Engineer: The target is a type IV toxin-antitoxin system AbiEi family antitoxin domain-containing protein from Bacteroidales.

Target sequence: MNITEYIARNGGYISSAEAKKASLYDQLLYGTRTGRIVRVRRGVYALNNVLAKQMIDVEALVPGGVLCLYSAWSYHELTTQIPQAYHIAIERTRRVTLPVFPPIELSFMTQKSYELGVMEVEIDGFKVKVYDLEKSACDAIKYRNKIGLDVSSEIFKNYLSRKDRDITRLYEYASQLHVGKKIDELIKYML

Starting minibinder sequence: NKMVKYYKRLVEVYTSIMKVLGKAYARDKGTEEGDLNLRQLNKSKRKYKKALAKYKEEKKKAGLN

A model of the two together, with the target as the first chain:
Amino acid sequence: MNITEYIARNGGYISSAEAKKASLYDQLLYGTRTGRIVRVRRGVYALNNVLAKQMIDVEALVPGGVLCLYSAWSYHELTTQIPQAYHIAIERTRRVTLPVFPPIELSFMTQKSYELGVMEVEIDGFKVKVYDLEKSACDAIKYRNKIGLDVSSEIFKNYLSRKDRDITRLYEYASQLHVGKKIDELIKYML
Amino acid sequence: NKMVKYYKRLVEVYTSIMKVLGKAYARDKGTEEGDLNLRQLNKSKRKYKKALAKYKEEKKKAGLN
């Protein structure tokens, strides 16, 4: 049994002492050096699902969670950046207890924003919710001050280069998300 | 009246789309980009007509001219 299978079958974590007892310590060191394993605290390690580009069971960890922002932009190939956490949206009044690992970044959205443009896909055997292409493009503009104007502009430019873009849907979503004026300005300049 | 305001906003949205796509289509006519923009322009025209008809209908129900 390799260390990846061992960690997955034994609660998602392994200590240095456990790895030594299981004769997996060399694999632990190698996995940590390559980034496949991360130290979450002194002497305790977990799989780095984020760097392995492995999907997680979003619904189990965050019931009703929807992949958003960097996770959605990555899914749609609107950015080459690998997100350092799973970005998951929930309705703003919800409270969710998160595990120590994997790293999850919650986005608290109004009900209208949270429910807009949700699609369901299968990734790595998990059924996950993710915002569609147009909602994800609108969010790049809506959250432009949080992510930076250069990042926002790059993502939106990449959206507009898509053959499967739907400008009508983009404007409809932008109106509902209260970014219609900004989106219209950008489209007039960039399209 | 909320329904009147709603359909007025939709008419404004589709008007903006038709302006942008009309310009882009005229610029790129005869290319794959032009064809994409024309298909989306025609979609927006159909939605505009429906929204305008609903707007007029809701204004009449509300006693507005």
């Amino acid at each position: 049994m390799n260390i990846t299978e061992y960690i997955a079958r034994n609660g998602g974590y392994i200590s240095s002492a456990e790895a030594k007892k299981a004769s997996l310590y060399d694999q632990l060191l190698y996995g940590t050096r390559t980034g496949r394993i991360v130290r979450v605290r002194r002497g305790v390690y977990a799989l780095n699902n984020v760097l392995a580009k492995q999907m997680i069971d979003v619904e189990a960890l965050v019931p009703g969670g929807v992949l958003c922002l960097y996770s959605a932009w990555s899914y749609h190939e609107l950015t080459t950046q690998i997100p350092q956490a799973y970005h998951i949206a929930i309705e703003r009044t919800r409270r969710v207890t998160l595990p120590v690992f994997p790293p999850i970044e919650l986005s608290f959205m109004t009900q209208k924003s949270y429910e807009l443009g949700v699609m369901e896909v299968e990734i790595d055997g998990f059924k996950v919710k993710v915002y569609d292409l147009e909602k994800s493009a609108c969010d790049a503009i809506k959250y432009r001050n949080k992510i930076g104007l250069d990042v926002s502009s790059e993502i939106f430019k990449n959206y507009l280069s898509r053959k499967d873009r739907d400008i009508t849907r983009l404007y409809e979503y932008a109106s509902q998300l209260h970014v219609g004026k900004k989106i219209d300005e950008l489209i007039k300049y960039m399209l | 009246n909320k329904m009147v305001k709603y359909y007025k906003r939709l008419v404004e949205v589709y008007t903006s789309i038709m302006k942008v796509l009309g310009k882009a289509y005229a610029r790129d006519k005869g290319t794959e980009e032009g064809d994409l923009n024309l298909r989306q322009l025609n979609k927006s025209k159909r939605k505009y007509k429906k929204a305008l008809a609903k707007y007029k209908e809701e204004k009449k129900k509300a006693g507005l001219n």

Analyst: All structures and binding effects here are computed predictions that would take experiments to confirm.

Engineer: The binder's L36, on helix 2, rests against the target's R165. What does L36W do?

Analyst: Predicted affinity is far lower than for the starting design, which remains the baseline. No reliable bound structure emerges, so there are no new contacts to inspect. The indole ring may be too bulky for a spot that accommodates leucine.

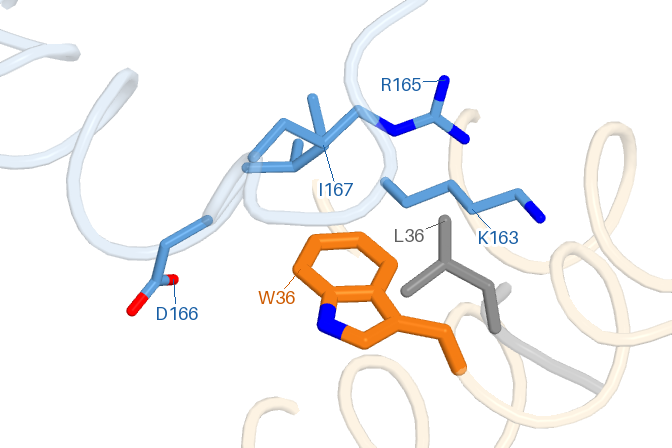
L36W is shown near target K163, R165, D166 and I167, with the old side chain gray, the new one orange and target residues blue. Dashes in these pictures mark polar contacts in a single prediction; the text follows the consensus of the predictions, so the two can differ.

Engineer: What about L36D, which puts an acid in place of that leucine beside target R165?

Analyst: This is also a much poorer predicted binder, and its placement on the target is uncertain. Aspartate could in principle pair with arginine, but it probably cannot replace leucine's packing along the arginine's hydrocarbon stem.

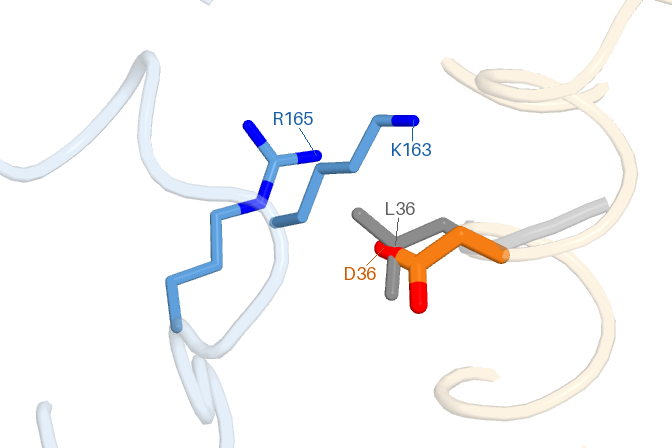
L36D is shown with target K163 and R165.

Engineer: Take V20L/E33R/K47R. Binder V20 lies against target I187 and K188, E33 pairs with target R165, and K47 touches target T168 while pairing with E172.

Analyst: Together these swaps are expected to reduce affinity sharply. The complex cannot be modelled with confidence. E33R is a plausible culprit, since it turns attraction to target R165 into repulsion, but the three effects cannot be separated.

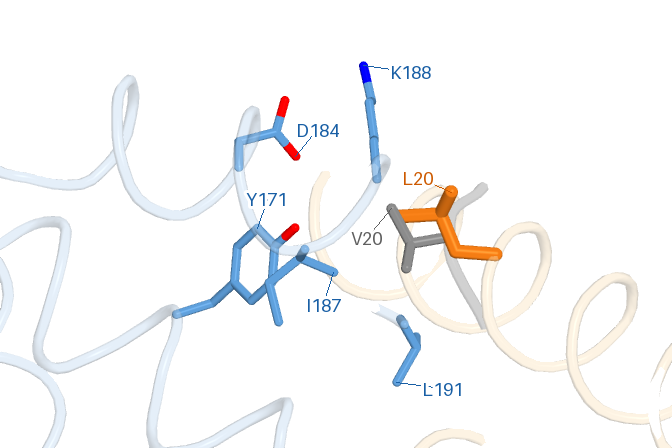
V20L is shown among target Y171, D184, I187, K188 and L191.

Engineer: Binder S44, on helix 2, only grazes target T168. How does S44K fare?

Analyst: Its predicted affinity is much lower, with no dependable binding arrangement. A long, charged side chain may not fit where serine sits.

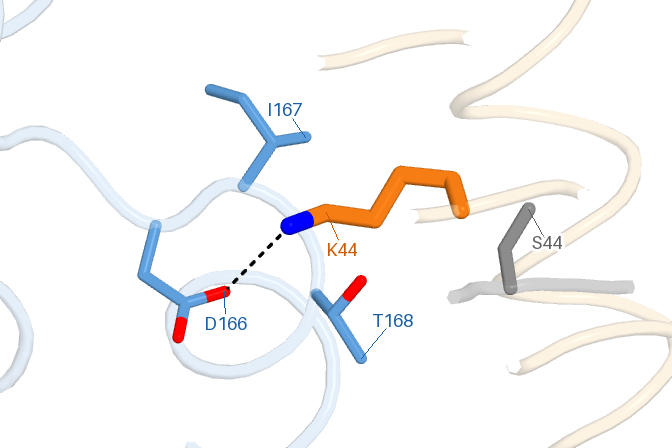
S44K is shown near target D166, I167 and T168.

Engineer: On helix 1, binder V13 leans on target Y171. What happens with V13I?

Analyst: Predicted affinity is higher, and this variant becomes the baseline. I13 keeps the contact with target Y171, while binder Q40 gains packing against target R165. Isoleucine retains valine's branched shape and adds a carbon, which probably covers the aromatic ring more fully.

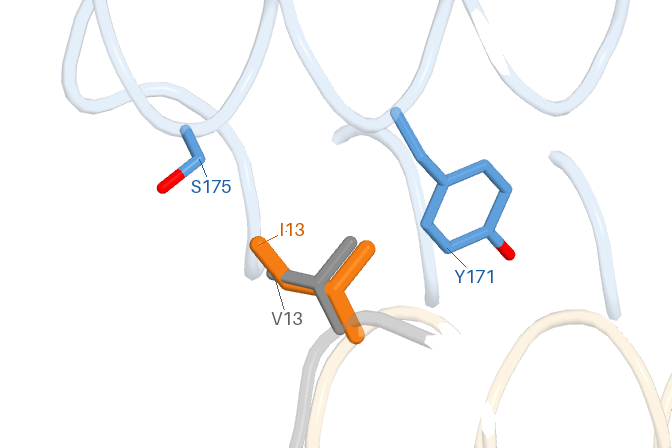
V13I is shown with target Y171 and S175.

Engineer: With I13 in place, what does L36R make of the leucine's contact with target R165?

Analyst: It gives a far poorer predicted binder. R36 still lies along target R165 and hydrogen bonds to the backbone of target R162, but two positive side chains are now close together. Binder E32 also loses a salt bridge to target K163, and Q40 its packing on target R165. Repulsion likely outweighs the new bond.

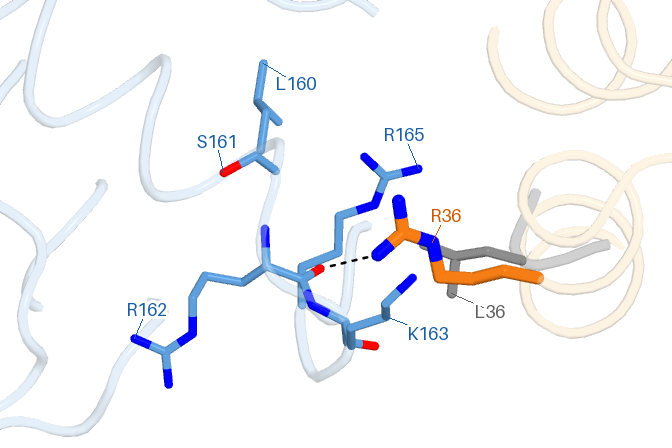
L36R is shown near target R162, K163 and R165.

Engineer: Binder L21 touches target I167, and binder R27 hydrogen bonds to the backbone of target L191. What about L21F/R27D?

Analyst: The pair is expected to reduce affinity greatly, and no trustworthy complex is predicted. Aspartate lacks arginine's reach and hydrogen bond donors, while phenylalanine needs more room than leucine. This variant alone cannot say which matters.

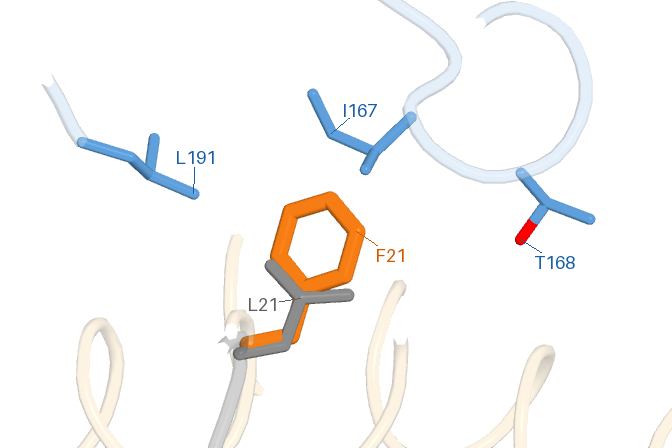
L21F is shown near target I167, T168 and L191, with the variant laid onto the earlier design's pose.

Engineer: Suppose the serine that skims target T168 becomes threonine, S44T.

Analyst: Predicted affinity is lower, so serine stays. T44 forms a hydrogen bond to target T168, but binder L21 loses its packing against target I167. The added methyl group may shift how the helices sit, trading a hydrophobic contact for a polar one.

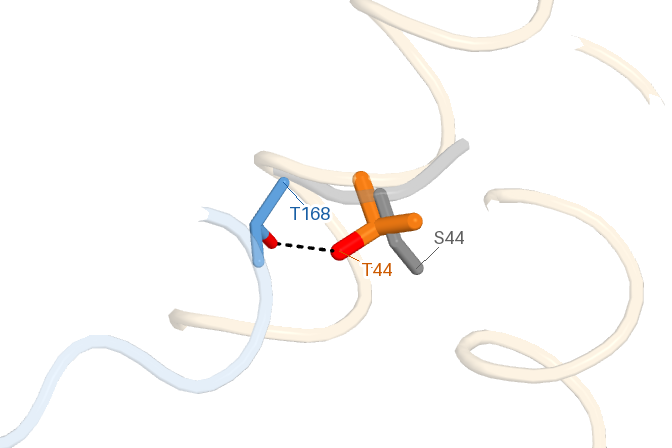
S44T is shown beside target T168.

Engineer: In L36E/K43E, the old leucine rests on target R165, and the old lysine pairs with target D166 and touches T168. How does it compare?

Analyst: It is a much poorer predicted binder. E36 only brushes target K163, and E43 holds no lasting contact. Binder Y14 loses its packing on target T168 and E172, and V20 trades target K188 for L191. Replacing the partner of target D166 with an acid probably hurts, though losing the leucine could matter as much.

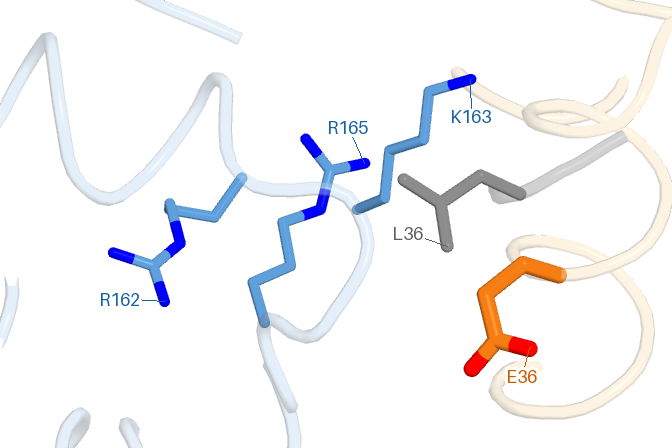
L36E is shown with target R162, K163 and R165.

Engineer: Consider R9F/Y14T/I17L. Binder R9 lightly touches target S175, Y14 lies against target T168 and E172 and hydrogen bonds to the latter, and I17 sits on target T168 and Y171.

Analyst: Predicted affinity is far lower, and the binding geometry is unresolved. Threonine is probably too short to make the tyrosine's contacts, but either accompanying swap could contribute.

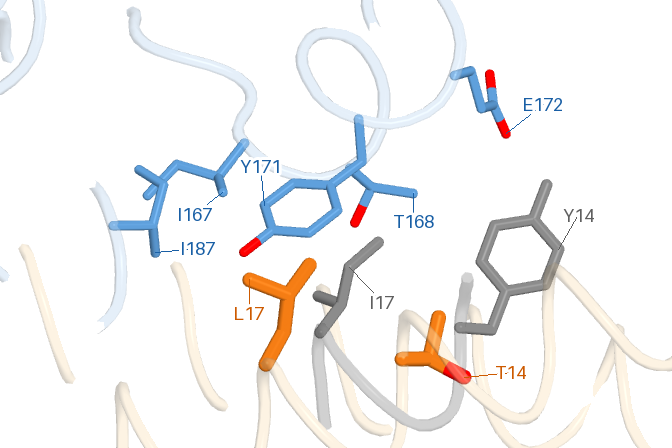
I17L and Y14T are shown near target I167, T168, Y171 and E172.

Engineer: What about V20R/S44A? The valine contacts target I187 and K188, and the serine just reaches target T168.

Analyst: This combination is expected to enhance affinity, and both swaps join I13 in the baseline. R20 preserves the packing on target I187 and K188 and adds a salt bridge to D184. A44 still only grazes target T168, and binder Q40 picks up a hydrogen bond to the backbone of target I167. Arginine's stem plausibly does valine's job while its tip reaches the acid, although the small alanine may help too.

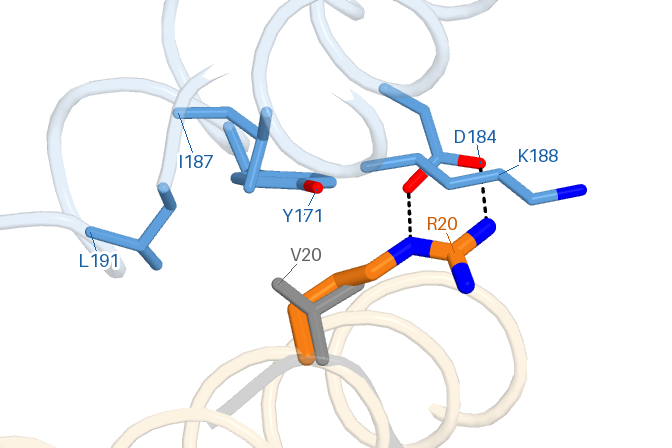
V20R is shown among target Y171, D184, I187, K188 and L191.

Engineer: Binder R27 bonds to the backbone of target L191, while binder K43 touches target D166 and T168 and pairs with the aspartate. What does R27A/K43A do?

Analyst: It makes a poorer predicted binder. Neither alanine keeps a stable contact, and binder Q40 stops packing against target R165. At least one of these long, basic side chains appears useful.

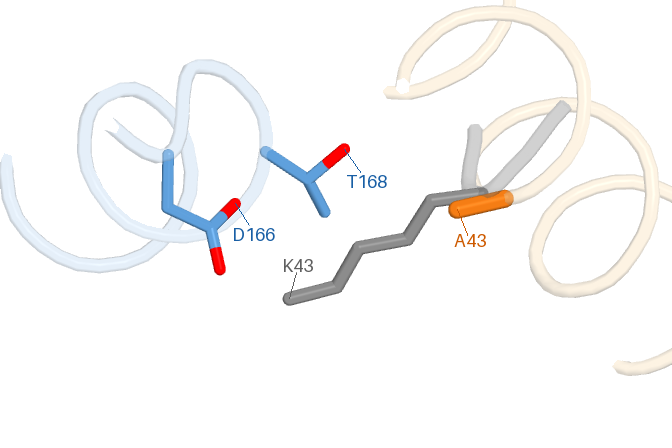
K43A is shown with target D166 and T168.

Engineer: And R27L/L36Y, changing the same arginine at target L191 and the leucine that now lies against target K163 and R165?

Analyst: A large reduction in affinity is expected. L27 has no persistent contact. Y36 rests on target R165 and hydrogen bonds to its backbone, while binder Q40 loses both its bond and its packing there. Tyrosine may simply displace an existing partner, though its effect is mixed with that of losing R27.

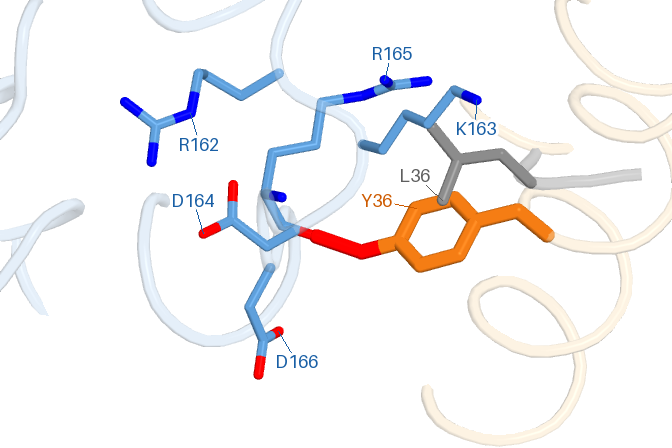
L36Y is shown near target K163, D164, R165 and D166.

Engineer: Binder L10 has no consistent contact with the target. Does L10K matter?

Analyst: Predicted affinity is about the same, and the baseline keeps leucine. K10 only brushes target E172, without forming a salt bridge. A nearby opposite charge seems to offer little unless the groups actually pair.

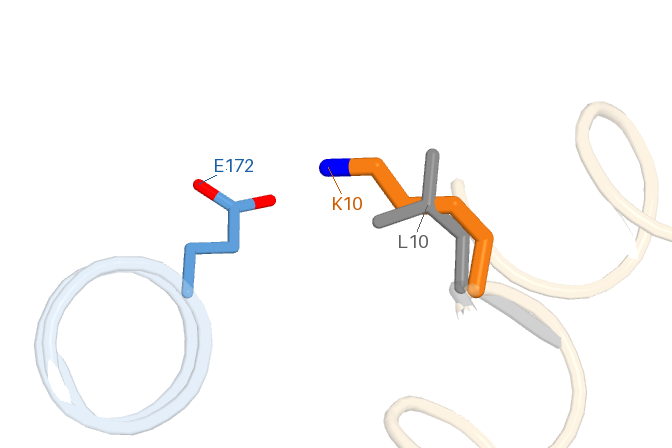
L10K is shown beside target E172.

Engineer: How about R20E/K43T? Binder R20 pairs with target D184 and lies on I187 and K188, and binder K43 pairs with target D166 and touches T168.

Analyst: Predicted affinity is much lower. E20 retains the packing but brings negative charge close to target D184, and T43 makes only glancing contact with target T168. Both salt bridges are gone, which suggests that charge matching matters here, without showing which loss costs more.

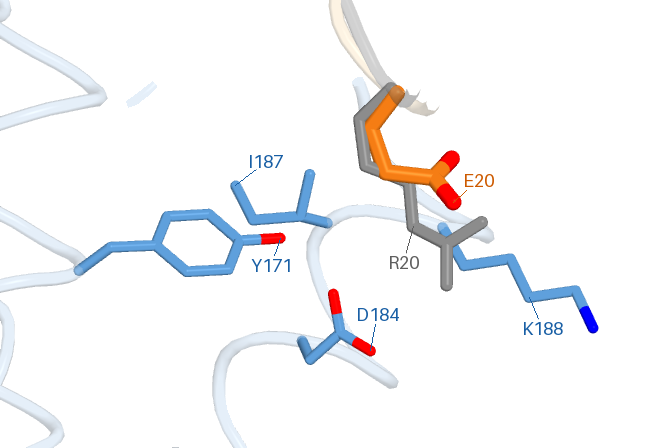
R20E is shown with target Y171, D184, I187 and K188.

Engineer: What does L21F do alone, replacing the leucine against target I167?

Analyst: It leaves predicted affinity essentially unchanged, so L21 stays. F21 reaches target I167, I187 and L191, and binder I13 and I17 gain contacts with target S175 and I167 respectively, while Q40 loses its packing on target R165. The broader packing brings no evident benefit. This tolerance points toward R27D as the problem in L21F/R27D, although the baseline has changed since.

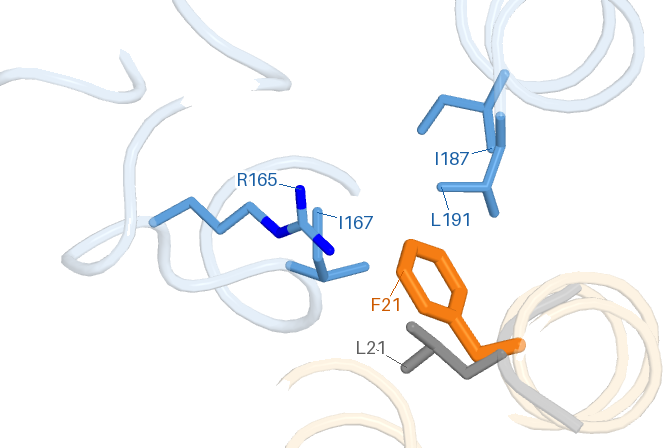
L21F is shown among target R165, I167, I187 and L191.

Engineer: Binder A44 makes only slight contact with target T168. What about A44V?

Analyst: That is a far poorer predicted binder. Valine still hardly touches target T168, while binder L21 loses its packing on target I167, Q40 its bond to that residue's backbone, and K43 its packing on target T168. Taken with lysine and threonine, this suggests that anything larger than serine here disturbs the neighboring contacts.

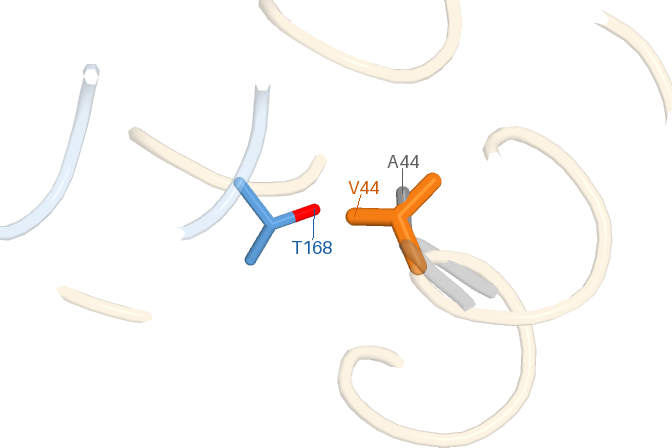
A44V is shown beside target T168.

Engineer: Consider S16T/I17V/Q40E. Binder S16 skims target Y171 and D184, and I17 rests on target T168 and Y171. Binder Q40 lies against target R165 and I167 and hydrogen bonds to the backbone of both.

Analyst: Predicted affinity is higher, and all three swaps enter the baseline. T16 settles against target Y171, and V17 keeps isoleucine's partners. E40 forms a salt bridge with target R165 and retains the packing and backbone bond at I167. There are possible costs: E40 sits near the acidic target D166, binder R20 approaches the basic target K188, and K43 loses its packing on target T168. The new salt bridge and ring contact may outweigh these, but no single swap can be credited.

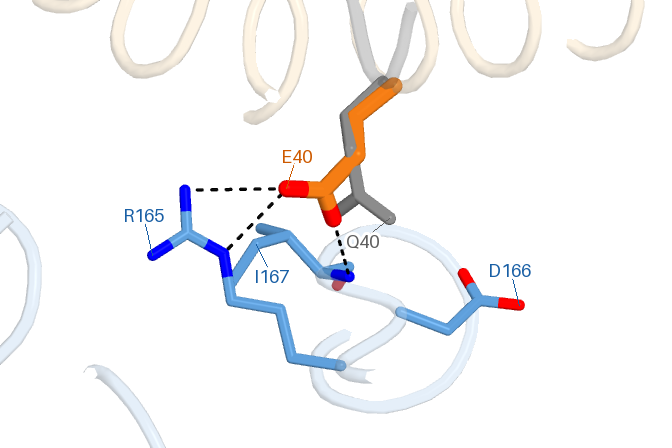
Q40E is shown with target R165, D166 and I167.

Engineer: Which design comes out best overall?

Analyst: The one carrying V13I/S16T/I17V/V20R/Q40E/S44A. It is a far better predicted binder than the starting design, and its interface is modelled with confidence.

Final sequence: NKMVKYYKRLVEIYTTVMKRLGKAYARDKGTEEGDLNLRELNKAKRKYKKALAKYKEEKKKAGLN

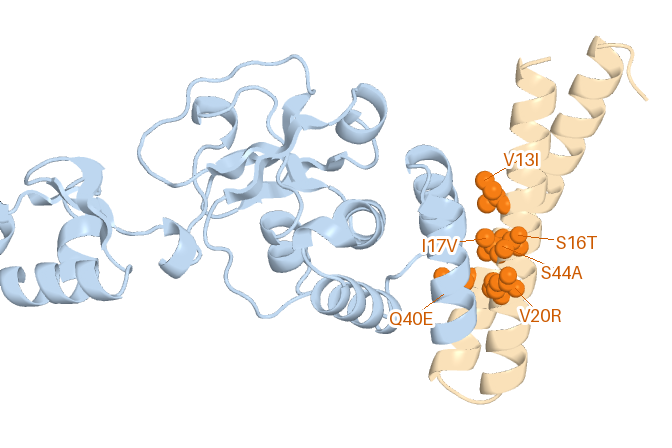
The whole final complex is shown with the target pale blue, the binder pale orange and the side chains that differ from the start as orange spheres.

Engineer: What does this target want from a binder?

Analyst: On helix 1, the predictions favor branched side chains around target Y171, supplied by binder I13, T16 and V17, with only isoleucine at 13 supported by a single swap. Binder Y14 covers target T168 and E172, and L21 and A24 make hydrophobic contacts with target I167 and L191. Arginine suits position 20, where it can lie along target I187 and K188 and pair with D184. Binder R9 and R27 add hydrogen bonds to target S175 and the L191 backbone.

On helix 2, they favor complementary charges: acidic E33 and E40 facing target R165, which binder N37 also hydrogen bonds to, and basic K43 and K47 facing target D166 and E172. Position 36 does best with leucine despite its charged surroundings, and position 44 with something as small as alanine or serine.

The predictions argue against aromatic or charged residues at 36 and added bulk at 44. They also disfavor removing or reversing the charges at 20, 27, 33 and 43, though that evidence comes from combined swaps. A new hydrogen bond is not expected to enhance affinity here when it comes at the cost of established contacts along target R165 to T168.